Nanobody mutations against a Microvirga four-helix bundle

The binder, a nanobody, covers a largely helical face of a four-helix bundle protein from Microvirga, where hydrophobic side chains lie among polar and charged ones. All structures and outcomes here come from computation, not measurement.

Target: MSSETIIRQEIRDSLGFVRSMIDHYSGLYSGENLTRDVLRFCDEMTTCEEPNYRLREARRIVEERCRQLAQATDRFAQRDPASIAALRAQAVAAIDMFQDAAFEWRKSRRAIPSSGHLLRRKSL

Starting binder: QVQLVESGGALVQPGGSLRLSCAASGFTDDIWYWRWYRQAPGKEREWVAGMFTSSGYISYEDSVKGRFTISRDDARNTVYLQMNSLKPEDTAVYYCNVGVGRSYWGQGTQVTVSS

Co-folded model of the target and the binder:
Amino acid sequence: MSSETIIRQEIRDSLGFVRSMIDHYSGLYSGENLTRDVLRFCDEMTTCEEPNYRLREARRIVEERCRQLAQATDRFAQRDPASIAALRAQAVAAIDMFQDAAFEWRKSRRAIPSSGHLLRRKSL
Amino acid sequence: QVQLVESGGALVQPGGSLRLSCAASGFTDDIWYWRWYRQAPGKEREWVAGMFTSSGYISYEDSVKGRFTISRDDARNTVYLQMNSLKPEDTAVYYCNVGVGRSYWGQGTQVTVSS
Repeated sequence: MSSETIIRQEIRDSLGFVRSMIDHYSGLYSGENLTRDVLRFCDEMTTCEEPNYRLREARRIVEERCRQLAQATDRFAQRDPASIAALRAQAVAAIDMFQDAAFEWRKSRRAIPSSGHLLRRKSL
Repeated sequence: QVQLVESGGALVQPGGSLRLSCAASGFTDDIWYWRWYRQAPGKEREWVAGMFTSSGYISYEDSVKGRFTISRDDARNTVYLQMNSLKPEDTAVYYCNVGVGRSYWGQGTQVTVSS
């Protein structure tokens, strides 16, 4: 299995959890906590290392879309279901863009292939 | 030194129950999330359940929803996976995964559901 395939699957598996959180966000917890948890997870995907411009922009968009979704689902200002569904879809799309940027960033760093046997055995 | 220790895996009959534990030690920062994964023989690893610590958000893979429950004990820095109504297709090695700016994995615990 190629190192590209391993890296891509690692990122996809990790971001699937975040997509599920966004898909089911209903305002049961604060939008600040939603945004913080999503961004913490994104930052971990890049091992908290210094990102390039593309990755910083993708992260900024994820943050913006999460805030917009949280504001629309606020229990005091809740909007109509169609508007919330659209914002949820936009947040998921931002995660998809982040996934692509993170994959290219990780691939360009070459930080993982030198320890590939560890990644093959235990990088779940 | 950071450690994750899973326990609770066993052989059980279909319809039975098990509770898995994942105890974390040696972490100096707050854990950001806890996840359970599983891997059946000859198959790829799959996500089972997860919990974000800040929001408390919990989600489950569709095939375990309603049967499995993730919970935590902050005082013991431990997460649990309560597995009910177990089926043969739940047979796998179950792994604990923890994030705190980087990802850590446990050694796995074997769950076997067989008549």

Residues are numbered sequentially along each chain, not by an antibody scheme. Every mutation is in the binder, and each mutant is compared with the template, the best design so far.

1. Problem: Say we introduce histidine in place of Tyr33 and leucine in place of Phe52. Gain, loss or no real change in predicted binding?

Solution: Gain, and both enter the template. His33, in CDR1, keeps tyrosine's packing against target Phe41 and hydrogen bond to target Glu44. Leu52, in CDR2, meets the same target residues as phenylalanine: Phe17, Met21, Asp37 and Phe41. A smaller hydrophobic group seems sufficient there, but these unchanged partners do not explain the gain.

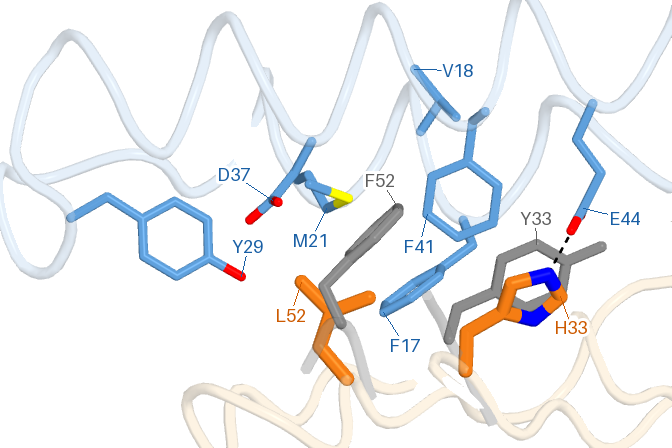
Histidine in place of Tyr33 and leucine in place of Phe52 near target Phe17, Met21, Phe41 and Glu44, with old side chains gray, new ones orange and target residues blue. Dashes in these pictures mark polar contacts in a single prediction; some don't hold up in repeat predictions, and the text doesn't count them.

2. Problem: Should phenylalanine in place of Tyr57 and arginine in place of Gly99 go forward?

Solution: Yes; they are predicted to boost binding and join the template. In a shifted pose, CDR2's Phe57 retains target Phe17 and Met21 while trading Tyr29 for Ser20 and His24. In CDR3, where glycine only grazes target Glu44, Arg99 forms salt bridges with both it and Glu10. Binder Arg35 also pairs with target Glu10. Charge matching plausibly contributes.

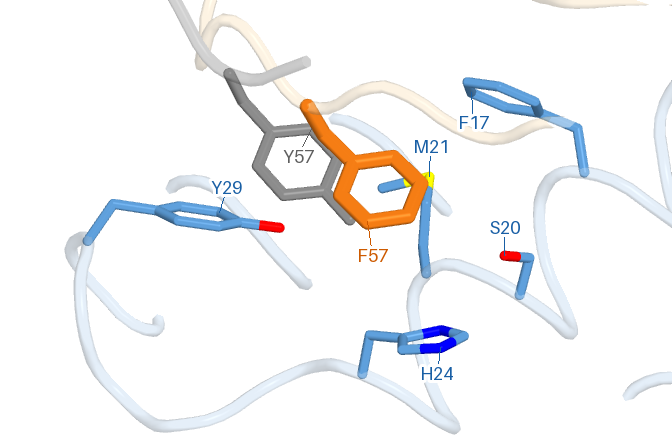
Phenylalanine in place of Tyr57, beside target Phe17, Ser20, Met21 and His24.

3. Problem: With tyrosine in place of His33 and leucine in place of Arg35, would the binder hold on more firmly?

Solution: No, less firmly in the prediction. Leu35, in CDR1, exchanges the salt bridge to target Glu10 for packing on Phe17 and Phe41. The pose moves, Tyr33 leaves target Phe17 and hydrogen-bonds to Asp37, and binder Trp32 loses target Phe41 and Glu44. The rearrangement may cost more than the new packing supplies.

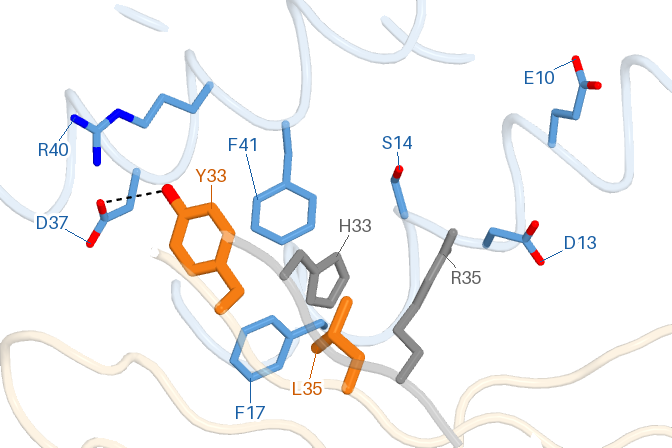
Tyrosine in place of His33 and leucine in place of Arg35, near target Glu10, Phe17, Asp37 and Phe41.

4. Problem: Do tyrosine in place of Trp32 and phenylalanine in place of Leu52 improve or worsen binding?

Solution: They worsen predicted binding sharply, leaving no reliable pose. In the template, CDR1's Trp32 lies across target Arg40, Phe41 and Glu44, a span tyrosine may cover poorly. The starting binder accommodates Phe52, so suspicion leans toward position 32.

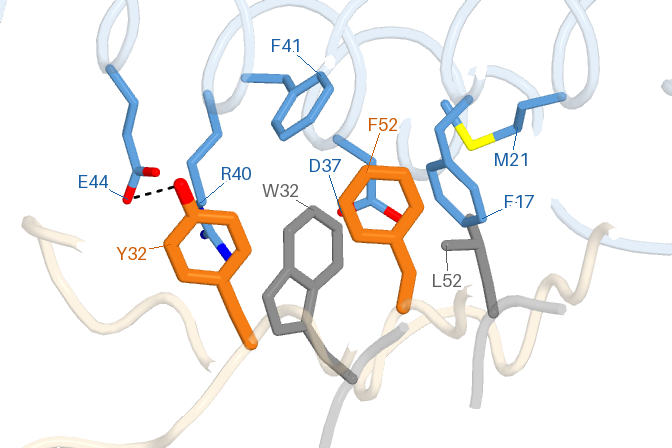
Tyrosine in place of Trp32 and phenylalanine in place of Leu52, near target Phe17, Met21, Arg40 and Phe41.

5. Problem: Say we combine tyrosine in place of Trp32 with tyrosine in place of Phe57. Gain, loss or no real change?

Solution: A large predicted loss, with no dependable placement of the binder. Earlier templates tolerate Tyr57 against target Phe17 and Met21, which again suggests that the broad tryptophan ring matters.

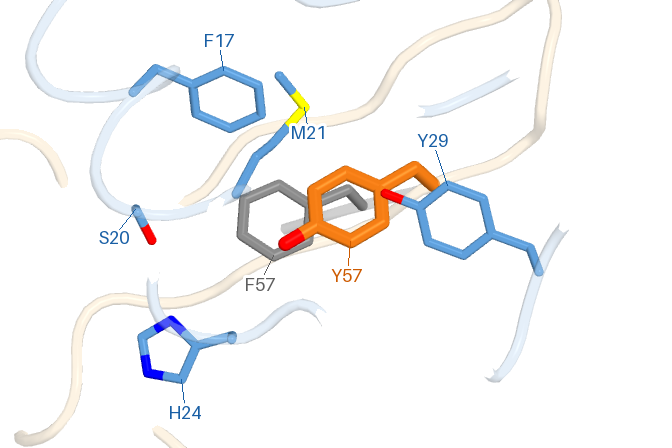
Tyrosine in place of Phe57, beside target Phe17, Ser20, Met21 and His24.

6. Problem: Do valine in place of Gly50 and serine in place of Gly101 belong in the next round?

Solution: No; they are expected to undermine binding severely, and the pose becomes uncertain. Gly50 in CDR2 just brushes target Phe17, as Gly101 in CDR3 does target Glu44. Added side chains might crowd the interface or strain the backbone, but such slight contacts cannot settle the cause.

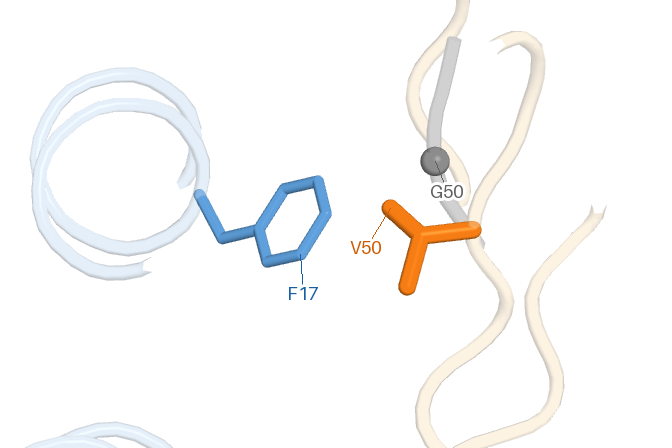
Valine in place of Gly50, beside target Phe17.

7. Problem: Would arginine in place of Trp32 and asparagine in place of Ser59 give a firmer hold?

Solution: No, a far weaker predicted hold, without a trustworthy pose. Arginine replaces the ring with a positive charge that target Arg40 could repel. The mutant also gives up CDR2's Ser59, which touches target Phe17 and hydrogen-bonds to Ser20.

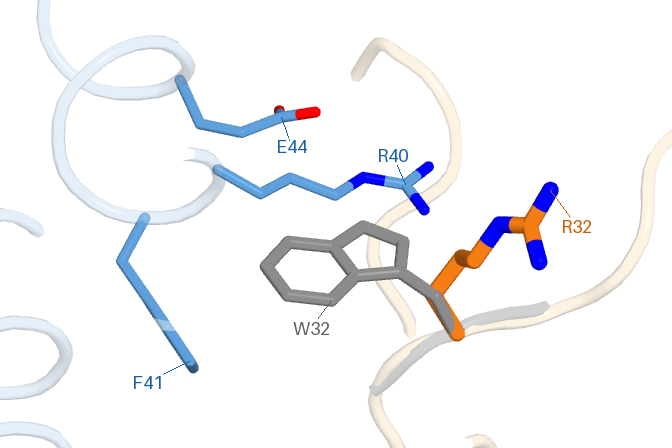
Arginine in place of Trp32, laid onto the template's pose beside target Arg40, Phe41 and Glu44.

8. Problem: Is binding improved or worsened by valine in place of Phe57 and lysine in place of Arg99?

Solution: Greatly worsened in the model, which finds no convincing arrangement. Valine is probably too short to stretch from target Phe17 to His24. Lysine stays positive but lacks arginine's forked tip for engaging target Glu10 and Glu44. Either could be responsible.

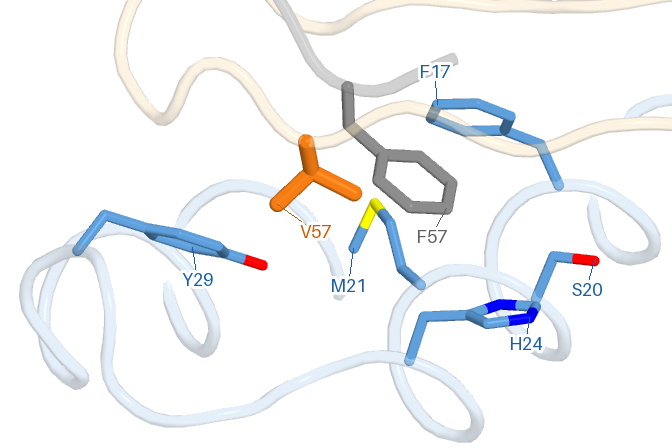
Valine in place of Phe57, beside target Phe17, Ser20, Met21 and His24.

9. Problem: Suppose we put methionine in place of Leu52 and glycine in place of Arg99. Gain, loss or no real change?

Solution: A predicted loss. Met52 keeps all of leucine's partners, whereas Gly99 forfeits the salt bridges to target Glu10 and Glu44. Binder Arg35 also lets go of target Glu10. Lost charge pairing is the likelier cause.

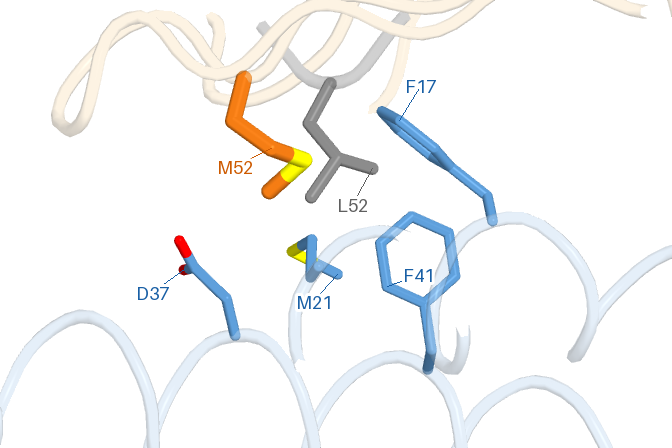
Methionine in place of Leu52, among target Phe17, Met21, Asp37 and Phe41.

10. Problem: Should we keep lysine in place of Trp32 and methionine in place of Leu52?

Solution: No; predicted binding falls steeply and no clear pose emerges. Met52 packs normally in the previous mutant, so the more probable culprit is lysine, which offers target Arg40 and Phe41 a thin, positive chain instead of a flat ring.

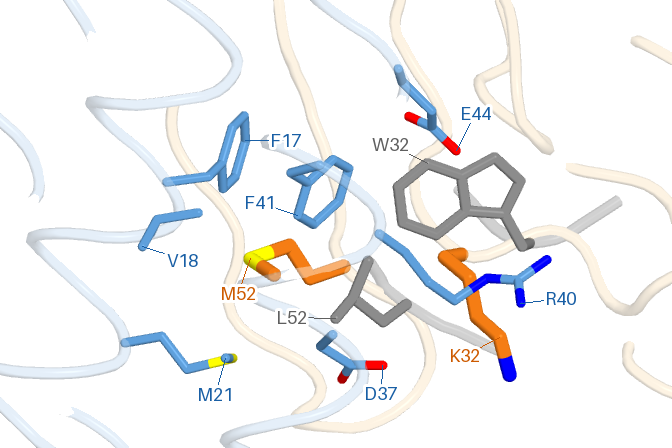
Lysine in place of Trp32 and methionine in place of Leu52, near target Phe17, Met21, Arg40 and Phe41.

11. Problem: Given proline in place of Leu52 and valine in place of Phe57, would the binder grip more firmly?

Solution: No, far less firmly by prediction, and its position is unresolved. Both mutations shrink side chains that cover target Phe17 and Met21, presumably leaving that hydrophobic patch poorly filled. Proline may also distort CDR2.

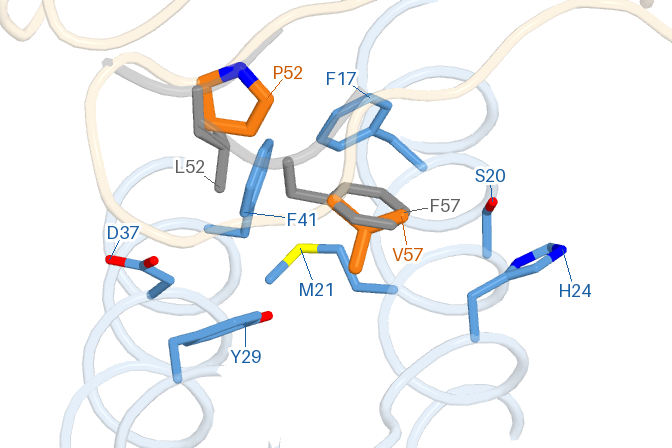
Proline in place of Leu52 and valine in place of Phe57, laid onto the template's pose near target Phe17, Met21 and Phe41.

12. Problem: Do glycine in place of Arg99 and leucine in place of Gly101 help or hurt binding?

Solution: They are predicted to hurt it. Position 99 again loses its salt bridges to target Glu10 and Glu44, while Leu101, like glycine, scarcely reaches the latter. The binder shifts, and a new salt bridge from its framework Arg45 to target Asp13 apparently fails to compensate.

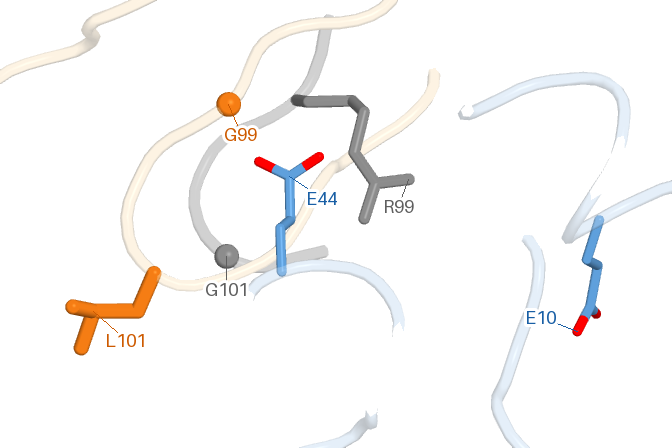
Glycine in place of Arg99 and leucine in place of Gly101, near target Glu10 and Glu44.

13. Problem: Say we try phenylalanine in place of His33 and methionine in place of Phe57. Gain, loss or no real change?

Solution: A heavy predicted loss, with the pose in doubt. Phe33 remains aromatic but brings no polar group to the site beside target Phe17 and Phe41. Flexible Met57 may cover target Met21 and His24 less well than a ring. Their effects cannot be separated.

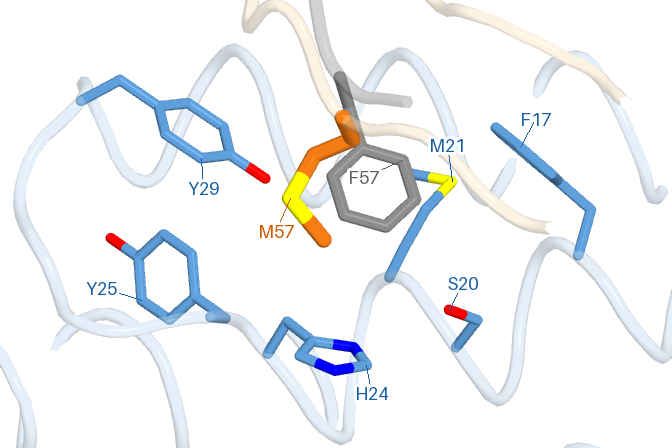
Methionine in place of Phe57, beside target Phe17, Ser20, Met21 and His24.

14. Problem: Should tyrosine in place of His33 and threonine in place of Ile58 advance?

Solution: Yes; they raise predicted binding and enter the template. Tyr33 keeps histidine's partners, target Phe17 and Phe41, perhaps covering them more fully. In CDR2, Thr58 skims target Phe17, where isoleucine has no stable contact. The contacts explain little, but Tyr33 alone is unlikely to account for mutant 3's setback.

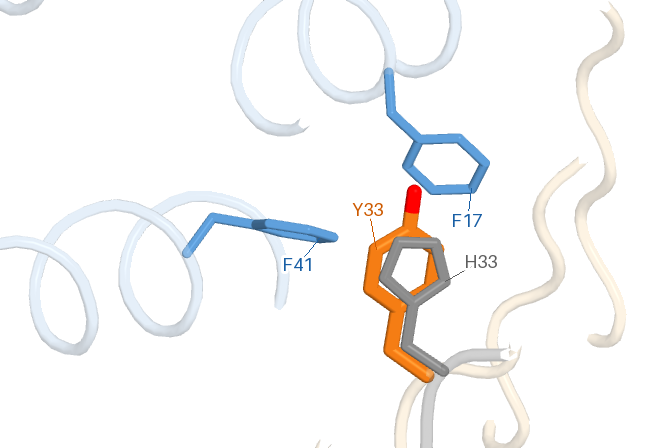
Tyrosine in place of His33, beside target Phe17 and Phe41.

15. Problem: Would isoleucine in place of Thr58 and aspartate in place of Arg99 tighten the hold?

Solution: No, the modelled hold is much looser. Ile58 gives up only a faint contact. Asp99 loses the salt bridges to target Glu10 and Glu44 and sets a negative charge beside the latter. Repulsion probably dominates, although binder Arg35 now pairs with that glutamate.

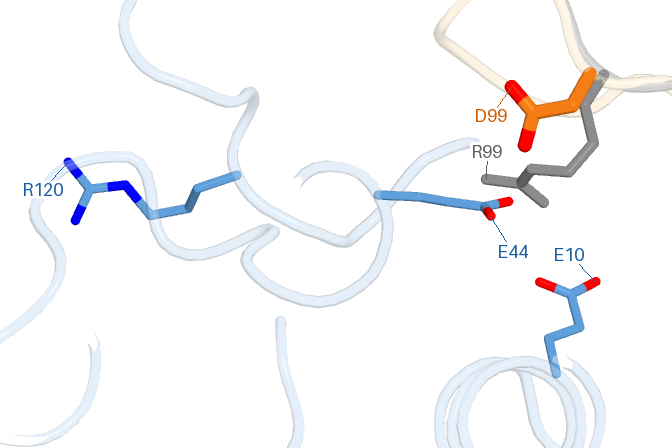
Aspartate in place of Arg99, near target Glu10 and Glu44.

16. Problem: Do glycine in place of Arg35 and leucine in place of Gly101 improve or worsen binding?

Solution: They worsen it in the prediction. Gly35 drops the salt bridge to target Glu10, and Leu101 lacks the backbone hydrogen bond that Gly101 makes to target Glu44 in this template. The pose shifts, and binder Leu52 loses target Met21 and Phe41, which may be the larger cost.

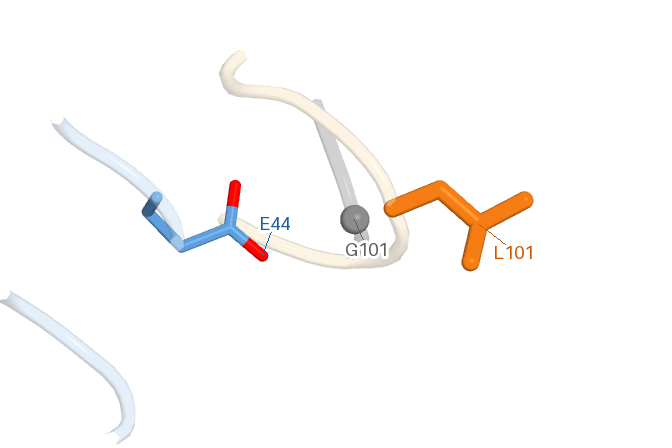
Leucine in place of Gly101, beside target Glu44.

17. Problem: Say we install asparagine in place of Arg35 and glutamine in place of Ser59. Gain, loss or no real change?

Solution: A predicted gain, so both join the template. Asn35 makes no lasting target contact, and Gln59 packs against target Phe17 and Ser20 without serine's hydrogen bond. Elsewhere, binder Ser54 and Ser103 gain hydrogen bonds to target Asp37 and Glu10, respectively, and binder Arg99 reaches target Met45. The benefit may be indirect, and Arg35's salt bridge appears dispensable.

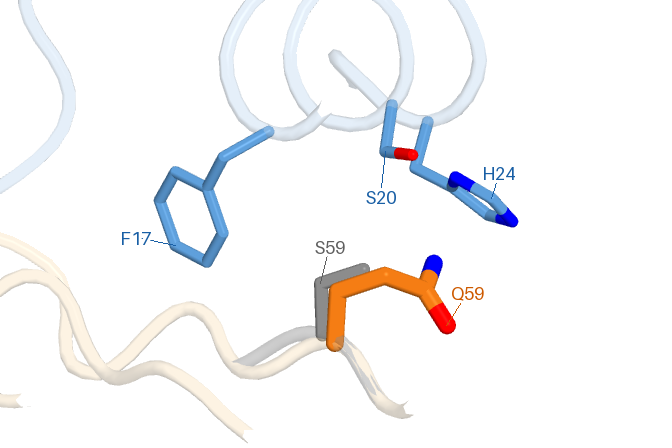
Glutamine in place of Ser59, near target Phe17, Ser20 and His24.

18. Problem: Are lysine in place of Ser54 and proline in place of Ser55 worth carrying forward?

Solution: No; predicted binding suffers badly. Despite its opposite charge, Lys54 only grazes target Asp37, losing serine's hydrogen bond. Pro55 rests on target Tyr29 instead of Glu32. Binder Phe57 loses target Ser20 and His24, and binder Arg99 its salt bridge to target Glu44, suggesting that disturbing this CDR2 turn unsettles the wider interface.

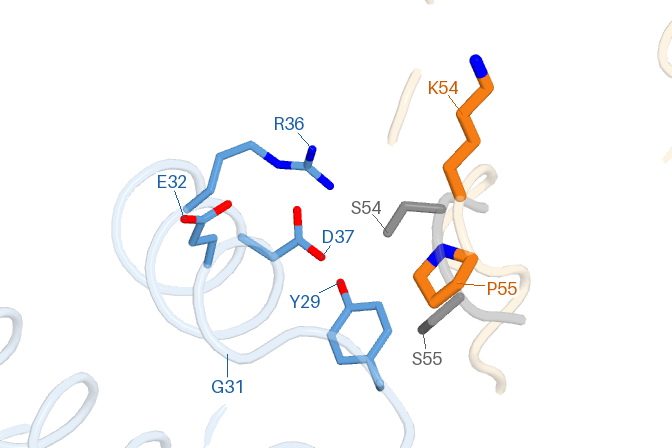
Lysine in place of Ser54 and proline in place of Ser55, near target Tyr29, Glu32 and Asp37.

19. Problem: With arginine in place of Gly101 and glycine in place of Arg102, would the binder hold on more firmly?

Solution: No, about as firmly as before in the prediction, so the template stands. The backbone hydrogen bond to target Glu44 passes from position 101 to Gly102, and the arginine makes little contact in either place. The two CDR3 residues seem simply to exchange roles.

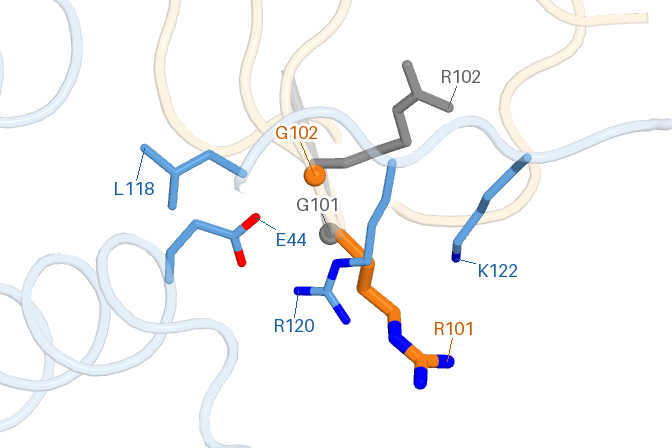
Arginine in place of Gly101 and glycine in place of Arg102, near target Glu44.

Mutant 17 is the best design overall, with a confidently modelled interface and far better predicted binding than the start.

Final binder: QVQLVESGGALVQPGGSLRLSCAASGFTDDIWYWNWYRQAPGKEREWVAGMLTSSGFTQYEDSVKGRFTISRDDARNTVYLQMNSLKPEDTAVYYCNVRVGRSYWGQGTQVTVSS

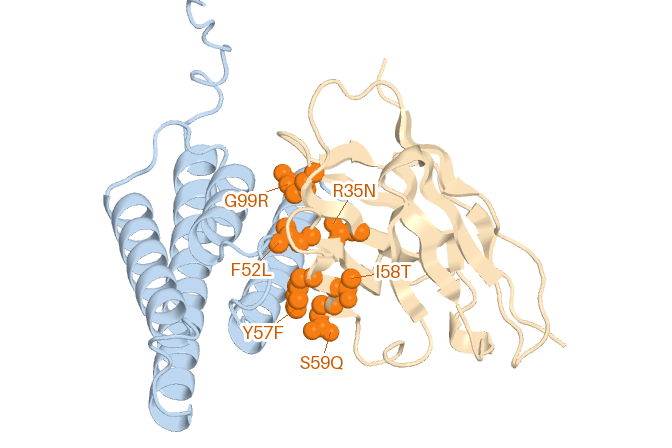
The final complex, with the target pale blue, the binder pale orange and side chains that differ from the start as orange spheres.

What does this target want? The predictions favor hydrophobic cover over its Phe17, Met21 and Phe41, supplied by binder Leu52, the rings of Tyr33 and Phe57, and framework Trp47. They favor binder Trp32 across target Arg40, Phe41 and Glu44, and binder Arg99 between target Glu10 and Glu44. Polar groups complete the interface: binder Ser54 hydrogen-bonds to target Asp37, binder Tyr37 to target Asp13, and a CDR3 glycine backbone to target Glu44. Neutral, polar side chains suit binder positions 35, 58 and 59 in the best design.

The predictions discourage replacing binder Trp32 or Arg99, especially with an acid at 99, as well as removing the ring at 57 or putting proline at 52 or 55. Because every mutation is tested with a partner, these preferences remain inferences.